# An antibody Fv against an S1-like domain-containing protein

The starting design is an antibody Fv that sits against an S1-like domain-containing protein from Rubritalea, with both of its chains touching the target.

Target: MKDAPIRTTATITAKRDDGETFIVTLPNGKTSLGHSQIKHKDYRDSLEIGDTVTVEMTPFDFEKARIIPTPAE

Starting design: VH: QVQLPESGPRLVKPSETLSLTCSVSGESISNSFQYWTWIRQHPGKGLEWIGNIQYSGSANYSPSLKTRLTISIDTSKNQFYLRLNSATAADTAVYYCARLRVVMDKDRGIYVMFDVWGQGTTVTVSS VL: DIVMTQSPLSLPVTPGEPASISCRSSQSLVRSDGNSYLDWYLQKPGQSPQLLIYLASNRASGVPDRFSGSGSGTYFTLKISRVEAEDVGVYYCMQNFQSPLTFGQGTKVEIK

Modelled complex:
Amino acid sequence: MKDAPIRTTATITAKRDDGETFIVTLPNGKTSLGHSQIKHKDYRDSLEIGDTVTVEMTPFDFEKARIIPTPAE
Amino acid sequence: QVQLPESGPRLVKPSETLSLTCSVSGESISNSFQYWTWIRQHPGKGLEWIGNIQYSGSANYSPSLKTRLTISIDTSKNQFYLRLNSATAADTAVYYCARLRVVMDKDRGIYVMFDVWGQGTTVTVSS
Amino acid sequence: DIVMTQSPLSLPVTPGEPASISCRSSQSLVRSDGNSYLDWYLQKPGQSPQLLIYLASNRASGVPDRFSGSGSGTYFTLKISRVEAEDVGVYYCMQNFQSPLTFGQGTKVEIK
Repeated sequence: MKDAPIRTTATITAKRDDGETFIVTLPNGKTSLGHSQIKHKDYRDSLEIGDTVTVEMTPFDFEKARIIPTPAE
Repeated sequence: QVQLPESGPRLVKPSETLSLTCSVSGESISNSFQYWTWIRQHPGKGLEWIGNIQYSGSANYSPSLKTRLTISIDTSKNQFYLRLNSATAADTAVYYCARLRVVMDKDRGIYVMFDVWGQGTTVTVSS
Repeated sequence: DIVMTQSPLSLPVTPGEPASISCRSSQSLVRSDGNSYLDWYLQKPGQSPQLLIYLASNRASGVPDRFSGSGSGTYFTLKISRVEAEDVGVYYCMQNFQSPLTFGQGTKVEIK
């Protein structure tokens, strides 16, 4: 059973050499490795440095951040 | 400030369901950065993590209790609950609710800690 | 499950003297960020547990300087440089490296 994730905002601060992952800066100023699911490829490809995104992070694995599309209201 | 009083019956008969409530005051439980936790302490033994729940309703359980255990949350009442089916004498313990807080710190990064505990309630399982 | 083993389980002390408690985990508690995910809690008589040390070596807010934590990986130590009467109670190490969270058996510190 997976722990429910925390959700927080982050800023895209770099795109990594693999073209699929990002460096995101979290509210505490630390960076994390940002990634998204393959099903969100079009959203991922729209991201630019400076964009604010929503990320999910699970307890006990906070060095990774899953970038999710901004949820509808 | 934040307080976590536990409540519920103090005596439970064997085979019946142990049910407890944790009432959270001083803050809303509708926050993804906290995991609302049950921990128990058996007579003459140490602390045992039972499980937790996040405001979303997603729960995680100790493998040893998972088949008998349900943890639930009601955000409108600012409460979360413990239900342990088929109680036995081995379930006699002091039960605590506790807040596992996710901290985002610029020096140490992201980590968790139990920073607030209830006063504990003793539950005895006996005929 | 990660097994946490404390030693000693009972520690009679004389006020003013040092005390040391060890904690061993059945697997490493270090993640790639370099932190060891090991906390220390104190449960004073008649009270709920309270946090003393987080991430192996960091004192929680309000915890006196006489408490210090050290260690990494699988072996950790809590030291009290000069024990005071208010330090009696049961000390627990706890890993929050992975679920389920697990505690050591506790070390009862009491005045002899």

Heavy-chain residues carry the prefix H: and light-chain residues L:, numbered sequentially along each chain; unprefixed residues belong to the target. Every structure and every effect on binding here comes from computation, not measurement.

CDR-H1 and CDR-H2 lie along the target's N-terminal stretch, from Asp3 to Thr8. CDR-H3 reaches Leu26, Asn28 and Lys30 and packs against Phe62, while the light chain meets Phe60. Each round applies substitutions to the incumbent, the best design so far.

## The heavy-chain loops and the Phe60 contact

Q: Round 1 puts threonine in place of H:Asn60, which hydrogen-bonds to Asp3 from CDR-H2, and serine in place of H:Gly109, which grazes Asn28 and Lys30 from CDR-H3. What happens?

A: The modelled interaction gets much stronger, and this design becomes the incumbent. H:Thr60 still bonds to Asp3 and adds the Lys2 backbone. H:Ser109 makes a backbone hydrogen bond to Asn28, and H:Arg108 settles against Gly29 and Lys30. Better anchoring at either site could be responsible.

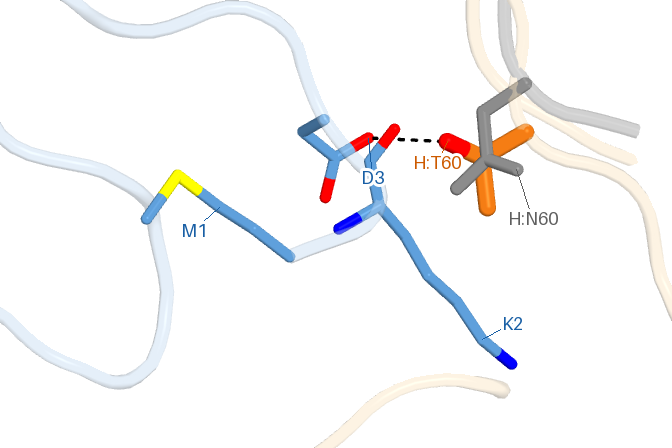
Threonine in place of H:Asn60 near Met1, Lys2 and Asp3, with the old side chain gray, the new one orange and target residues blue. In every panel, a dashed line is a polar contact in that particular model; the text counts only contacts that most of the models share.

Q: In CDR-L3, L:Gln98 brushes Phe60 and L:Leu101 packs against it. How does round 2 fare with valine in place of L:Gln98 and phenylalanine in place of L:Leu101?

A: It scores far below the incumbent and is dropped. L:Phe101 still meets Phe60, but L:Val98 makes no lasting contact. The ring may fit less well than leucine, or valine may disturb the loop.

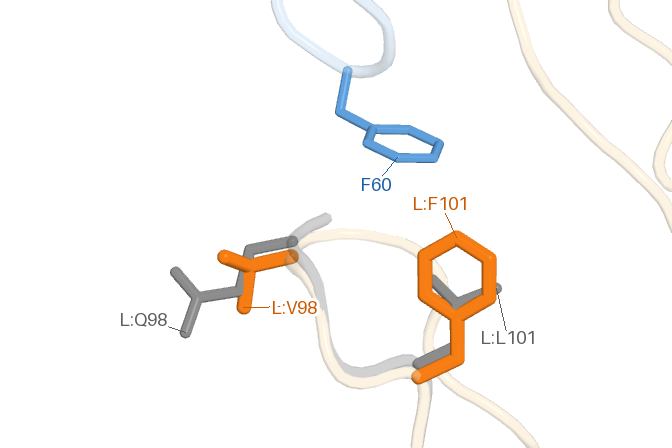
Phenylalanine in place of L:Leu101 and valine in place of L:Gln98, with Phe60.

Q: H:Gln34, in CDR-H1, has no persistent contact with the target. What does tyrosine in its place do in round 3?

A: The modelled interaction gets stronger, so the tyrosine stays. It makes no steady contact either. Elsewhere, H:Met104 gains packing on Leu26, while H:Ile110 leaves Met57 and L:Ser32 loses a bond to Glu63. The contacts offer no clear explanation; the ring may support the neighbouring loops.

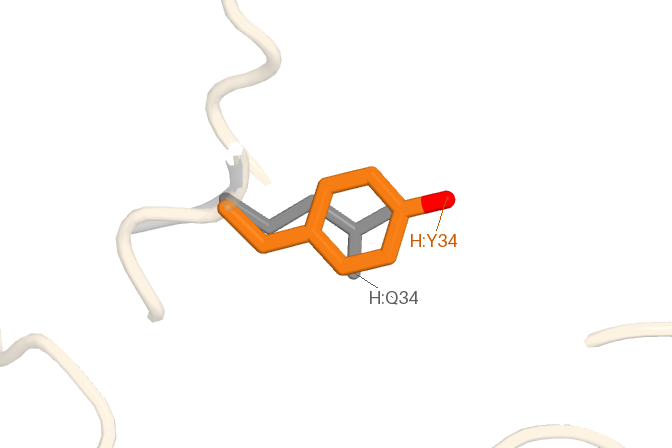
Tyrosine in place of H:Gln34, with no target residue near enough to draw.

Q: Round 4 tries lysine in place of L:Asn96 and tyrosine in place of L:Phe97, two CDR-L3 residues that only skim Phe60. Where does it land?

A: Below the incumbent, which stands. Both new residues still only skim Phe60. Light-chain contacts appear at Asp3 and Asp61, but the heavy chain loses some packing on Asp3, Ile6 and Leu26, suggesting an indirect cost.

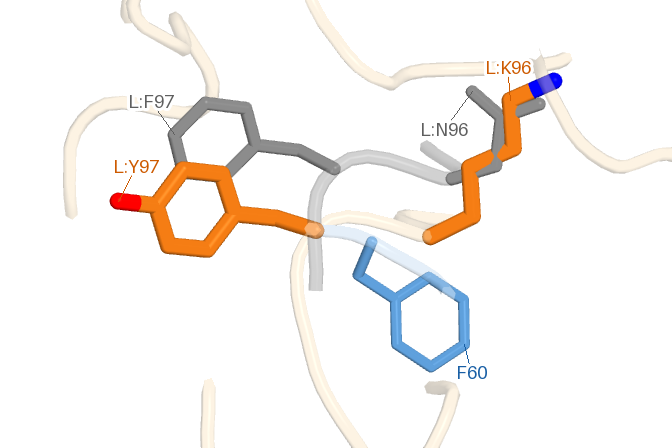
Lysine in place of L:Asn96 and tyrosine in place of L:Phe97, beside Phe60.

## Along the N-terminal stretch

Q: H:Tyr35 packs against Asp3, Ala4, Ile6 and Pro59 and bonds to the Ala4 backbone, while H:Tyr111 barely reaches Phe62. What follows in round 5 from asparagine in place of H:Tyr35 and tryptophan in place of H:Tyr111?

A: The modelled interaction gets much weaker, and both are discarded. The pose shifts, with H:Asn35 touching only Pro59 and H:Trp111 meeting Met1. Asparagine is probably too short to bridge two target segments as tyrosine does, though the tryptophan may share the blame.

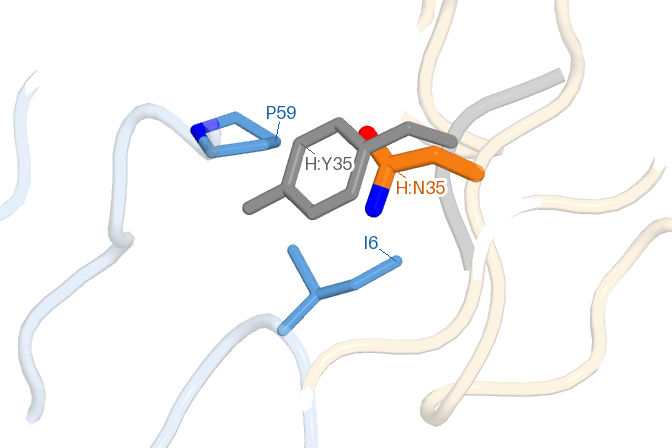
Asparagine in place of H:Tyr35 near Ile6 and Pro59, with the old binder laid onto the new pose.

Q: Round 6 brings aspartate in place of H:Thr60, which bonds to Asp3, and leucine in place of L:Ser99, which grazes Phe60 from CDR-L3. How does the pair do?

A: It scores above the incumbent and takes over. H:Asp60 sits near the like charge of Asp3, yet packs on Ala4 and bonds to its backbone. L:Leu99 packs against both Asp3 and Phe60, and CDR-H3 gains contact with Pro59. Together these gains plausibly outweigh the repulsion.

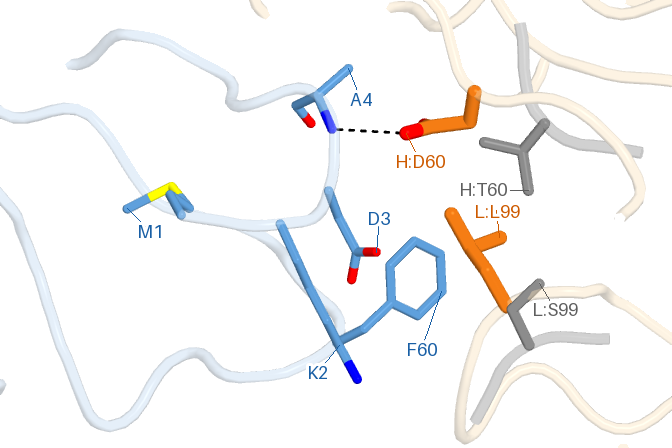
Aspartate in place of H:Thr60 and leucine in place of L:Ser99, with Met1, Lys2, Asp3, Ala4 and Phe60.

Q: Round 7 puts asparagine in place of H:Asp60, the residue that holds Ala4 and lies close to Asp3. What is the effect?

A: The design falls far below the incumbent, so aspartate remains. H:Asn60 hardly touches Ala4, and CDR-H3 loses packing on Pro59 and Leu26. A carboxylate accepts hydrogen bonds more strongly than an amide, so its hold on the backbone may matter more than the nearby charge.

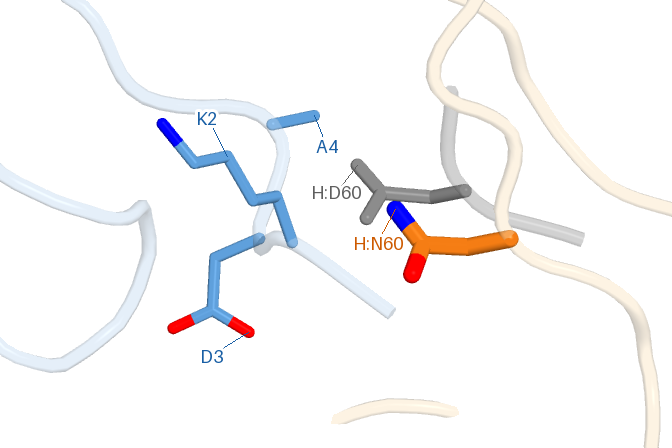
Asparagine in place of H:Asp60, with Lys2, Asp3 and Ala4.

Q: H:Ser32 in CDR-H1 bonds to the Arg7 backbone, and L:Tyr37 in CDR-L1 packs on Phe62. What comes of alanine in place of each in round 8?

A: The modelled interaction weakens, and neither is kept. H:Ala32 only brushes Ile6 and Arg7, and L:Ala37 loses steady contact. Removing either the hydroxyl or the aromatic ring could account for this.

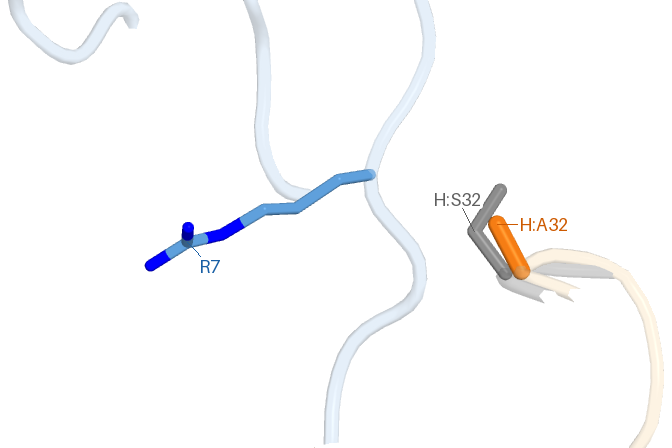
Alanine in place of H:Ser32, beside Arg7.

Q: Round 9 uses glutamine in place of H:Ser32, Arg7's partner, and leucine in place of H:Asp105, which makes a backbone hydrogen bond to Asn28. How does it compare?

A: It scores far below the incumbent and is set aside. The predicted pose is too uncertain for its contacts to be read, so the cause remains open.

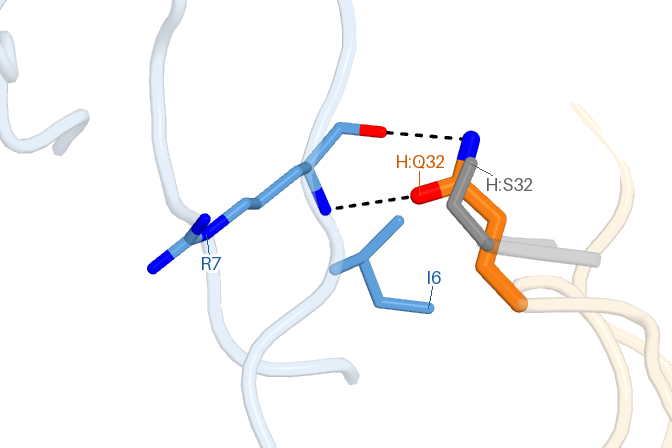
Glutamine in place of H:Ser32, with Ile6 and Arg7.

## The Pro59 to Phe62 loop and the Asn28 turn

Q: H:Ile110 packs on Pro59 and Phe62, while L:Arg31 packs on Phe60 and Phe62 and bonds to the Phe60 backbone. What does round 10 yield with methionine in place of H:Ile110 and lysine in place of L:Arg31?

A: A weaker modelled interaction, leaving the incumbent unchanged. H:Met110 adds Ile6 and Met57 to its contacts, but other CDR-H3 contacts with Leu26, Asn28 and Gly29 disappear. L:Lys31 keeps the hydrogen bond and loses the packing on Phe60, perhaps because it lacks arginine's flat guanidinium group. Either substitution may be costly.

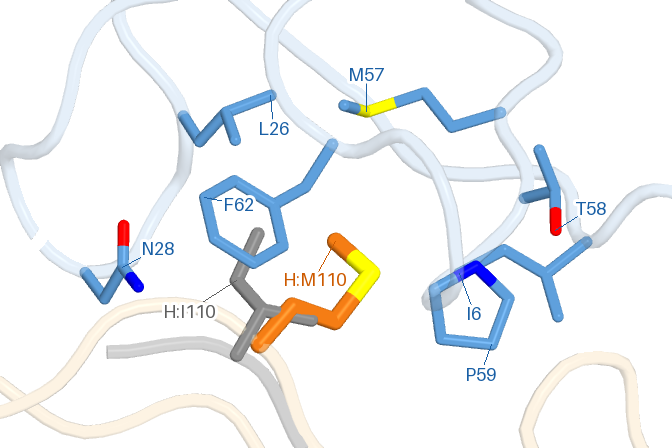
Methionine in place of H:Ile110, among Ile6, Leu26, Asn28, Met57, Thr58, Pro59 and Phe62.

Q: L:Leu99 touches both Asp3 and Phe60. What happens with threonine in its place in round 11?

A: The modelled interaction becomes much weaker, and leucine is retained. L:Thr99 reaches only Phe60, and H:Asp60 loses its hold on Ala4. Leucine's longer nonpolar side chain seems to help position the target's N-terminus for the heavy chain.

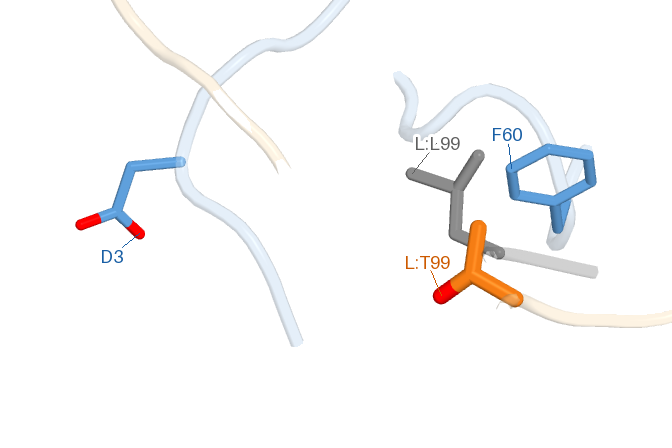
Threonine in place of L:Leu99, with Asp3 and Phe60.

Q: Round 12 places glutamate in place of L:Tyr37, which packs on Phe62. How does it score?

A: Below the incumbent, so tyrosine stays. L:Glu37 finds no steady partner, and the bond from H:Asp60 to Ala4 also goes. As with alanine in round 8, the likely cost is losing a ring that covers Phe62.

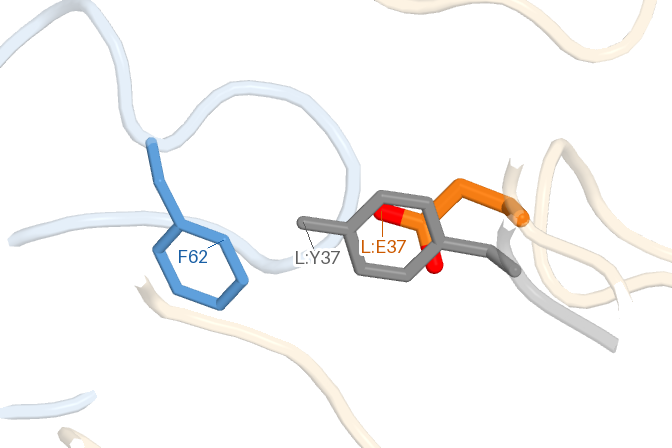
Glutamate in place of L:Tyr37, near Phe62.

Q: In CDR-H3, H:Val102 packs on Ile6 and Pro59, and H:Ser109 makes a backbone bond to Asn28. What results in round 13 from threonine in place of H:Val102 and lysine in place of H:Ser109?

A: The variant scores far below the incumbent and goes no further. H:Thr102 keeps Ile6 but trades Pro59 for Phe62. H:Lys109 preserves the backbone bond, while H:Asp60 lets go of Ala4. A hydroxyl may suit this nonpolar patch poorly, or lysine may unsettle the loop.

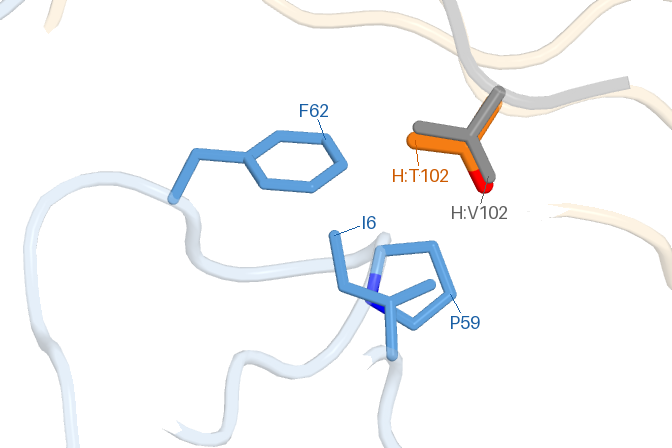
Threonine in place of H:Val102, with Ile6, Pro59 and Phe62.

Q: Round 14 has glutamate in place of H:Ser109, at Asn28, and methionine in place of L:Leu101, at Phe60. Which way does it go?

A: The modelled interaction gets far weaker, and the incumbent holds. Both new residues keep those contacts, but the pose shifts, H:Phe33 leaves Thr8 and H:Asp60 loses its bond to Ala4. The local contacts do not reveal which substitution causes this.

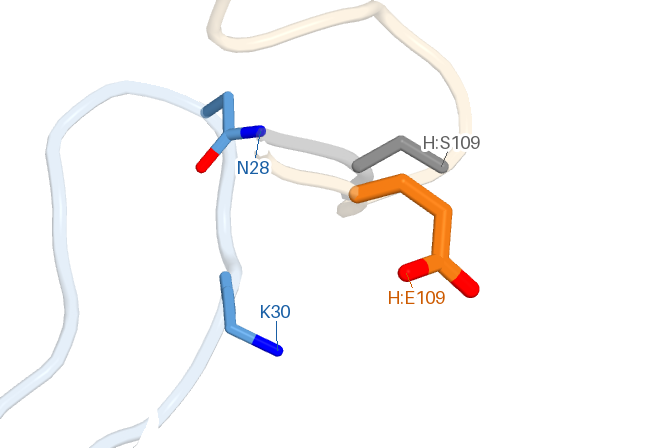
Glutamate in place of H:Ser109, with Asn28 and Lys30.

Q: What about round 15, with serine in place of H:Asp105, which bonds to Asn28 through the backbone, and lysine in place of L:Leu99, which packs on Asp3 and Phe60?

A: This pair scores far below the incumbent and is not adopted. H:Ser105 keeps the bond, and L:Lys99 forms a salt bridge with Asp3 while still touching Phe60. However, H:Asp60 again releases Ala4. The salt bridge may not compensate for that loss, although the serine could also contribute.

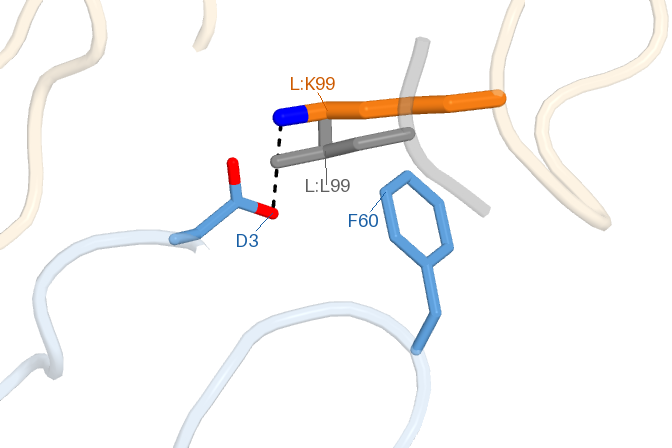
Lysine in place of L:Leu99, with Asp3 and Phe60.

## The whole interface

The best design comes from round 6 and carries H:Tyr34, H:Asp60, H:Ser109 and L:Leu99. It scores far above the start, with a confidently predicted interface.

Final design: VH: QVQLPESGPRLVKPSETLSLTCSVSGESISNSFYYWTWIRQHPGKGLEWIGNIQYSGSADYSPSLKTRLTISIDTSKNQFYLRLNSATAADTAVYYCARLRVVMDKDRSIYVMFDVWGQGTTVTVSS VL: DIVMTQSPLSLPVTPGEPASISCRSSQSLVRSDGNSYLDWYLQKPGQSPQLLIYLASNRASGVPDRFSGSGSGTYFTLKISRVEAEDVGVYYCMQNFQLPLTFGQGTKVEIK

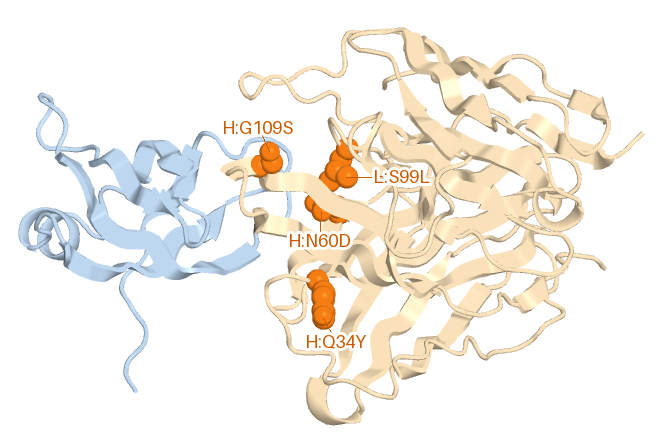
The final complex, with the target pale blue, the binder pale orange and side chains that differ from the start as orange spheres.

The predictions favor holding the target's N-terminal backbone with hydrogen bonds: H:Tyr35 and H:Asp60 at Ala4, and H:Ser32 at Arg7. Around Ile6, Pro59, Phe60 and Phe62, they favor nonpolar and aromatic packing from H:Phe33, H:Val102, H:Ile110, L:Tyr37 and L:Leu101, joined by L:Arg31, with L:Leu99 linking Phe60 to Asp3. CDR-H3 holds Asn28 through backbone bonds, and H:Tyr34 helps without steady contact.

Single substitutions argue most clearly against asparagine in place of H:Asp60, threonine in place of L:Leu99 and glutamate in place of L:Tyr37. Paired ones suggest, less firmly, avoiding a short side chain at H:35, long charged ones at H:109 and replacements for L:Leu101. Near Asp3, the predictions favor keeping the hold on Ala4 over simply matching charges.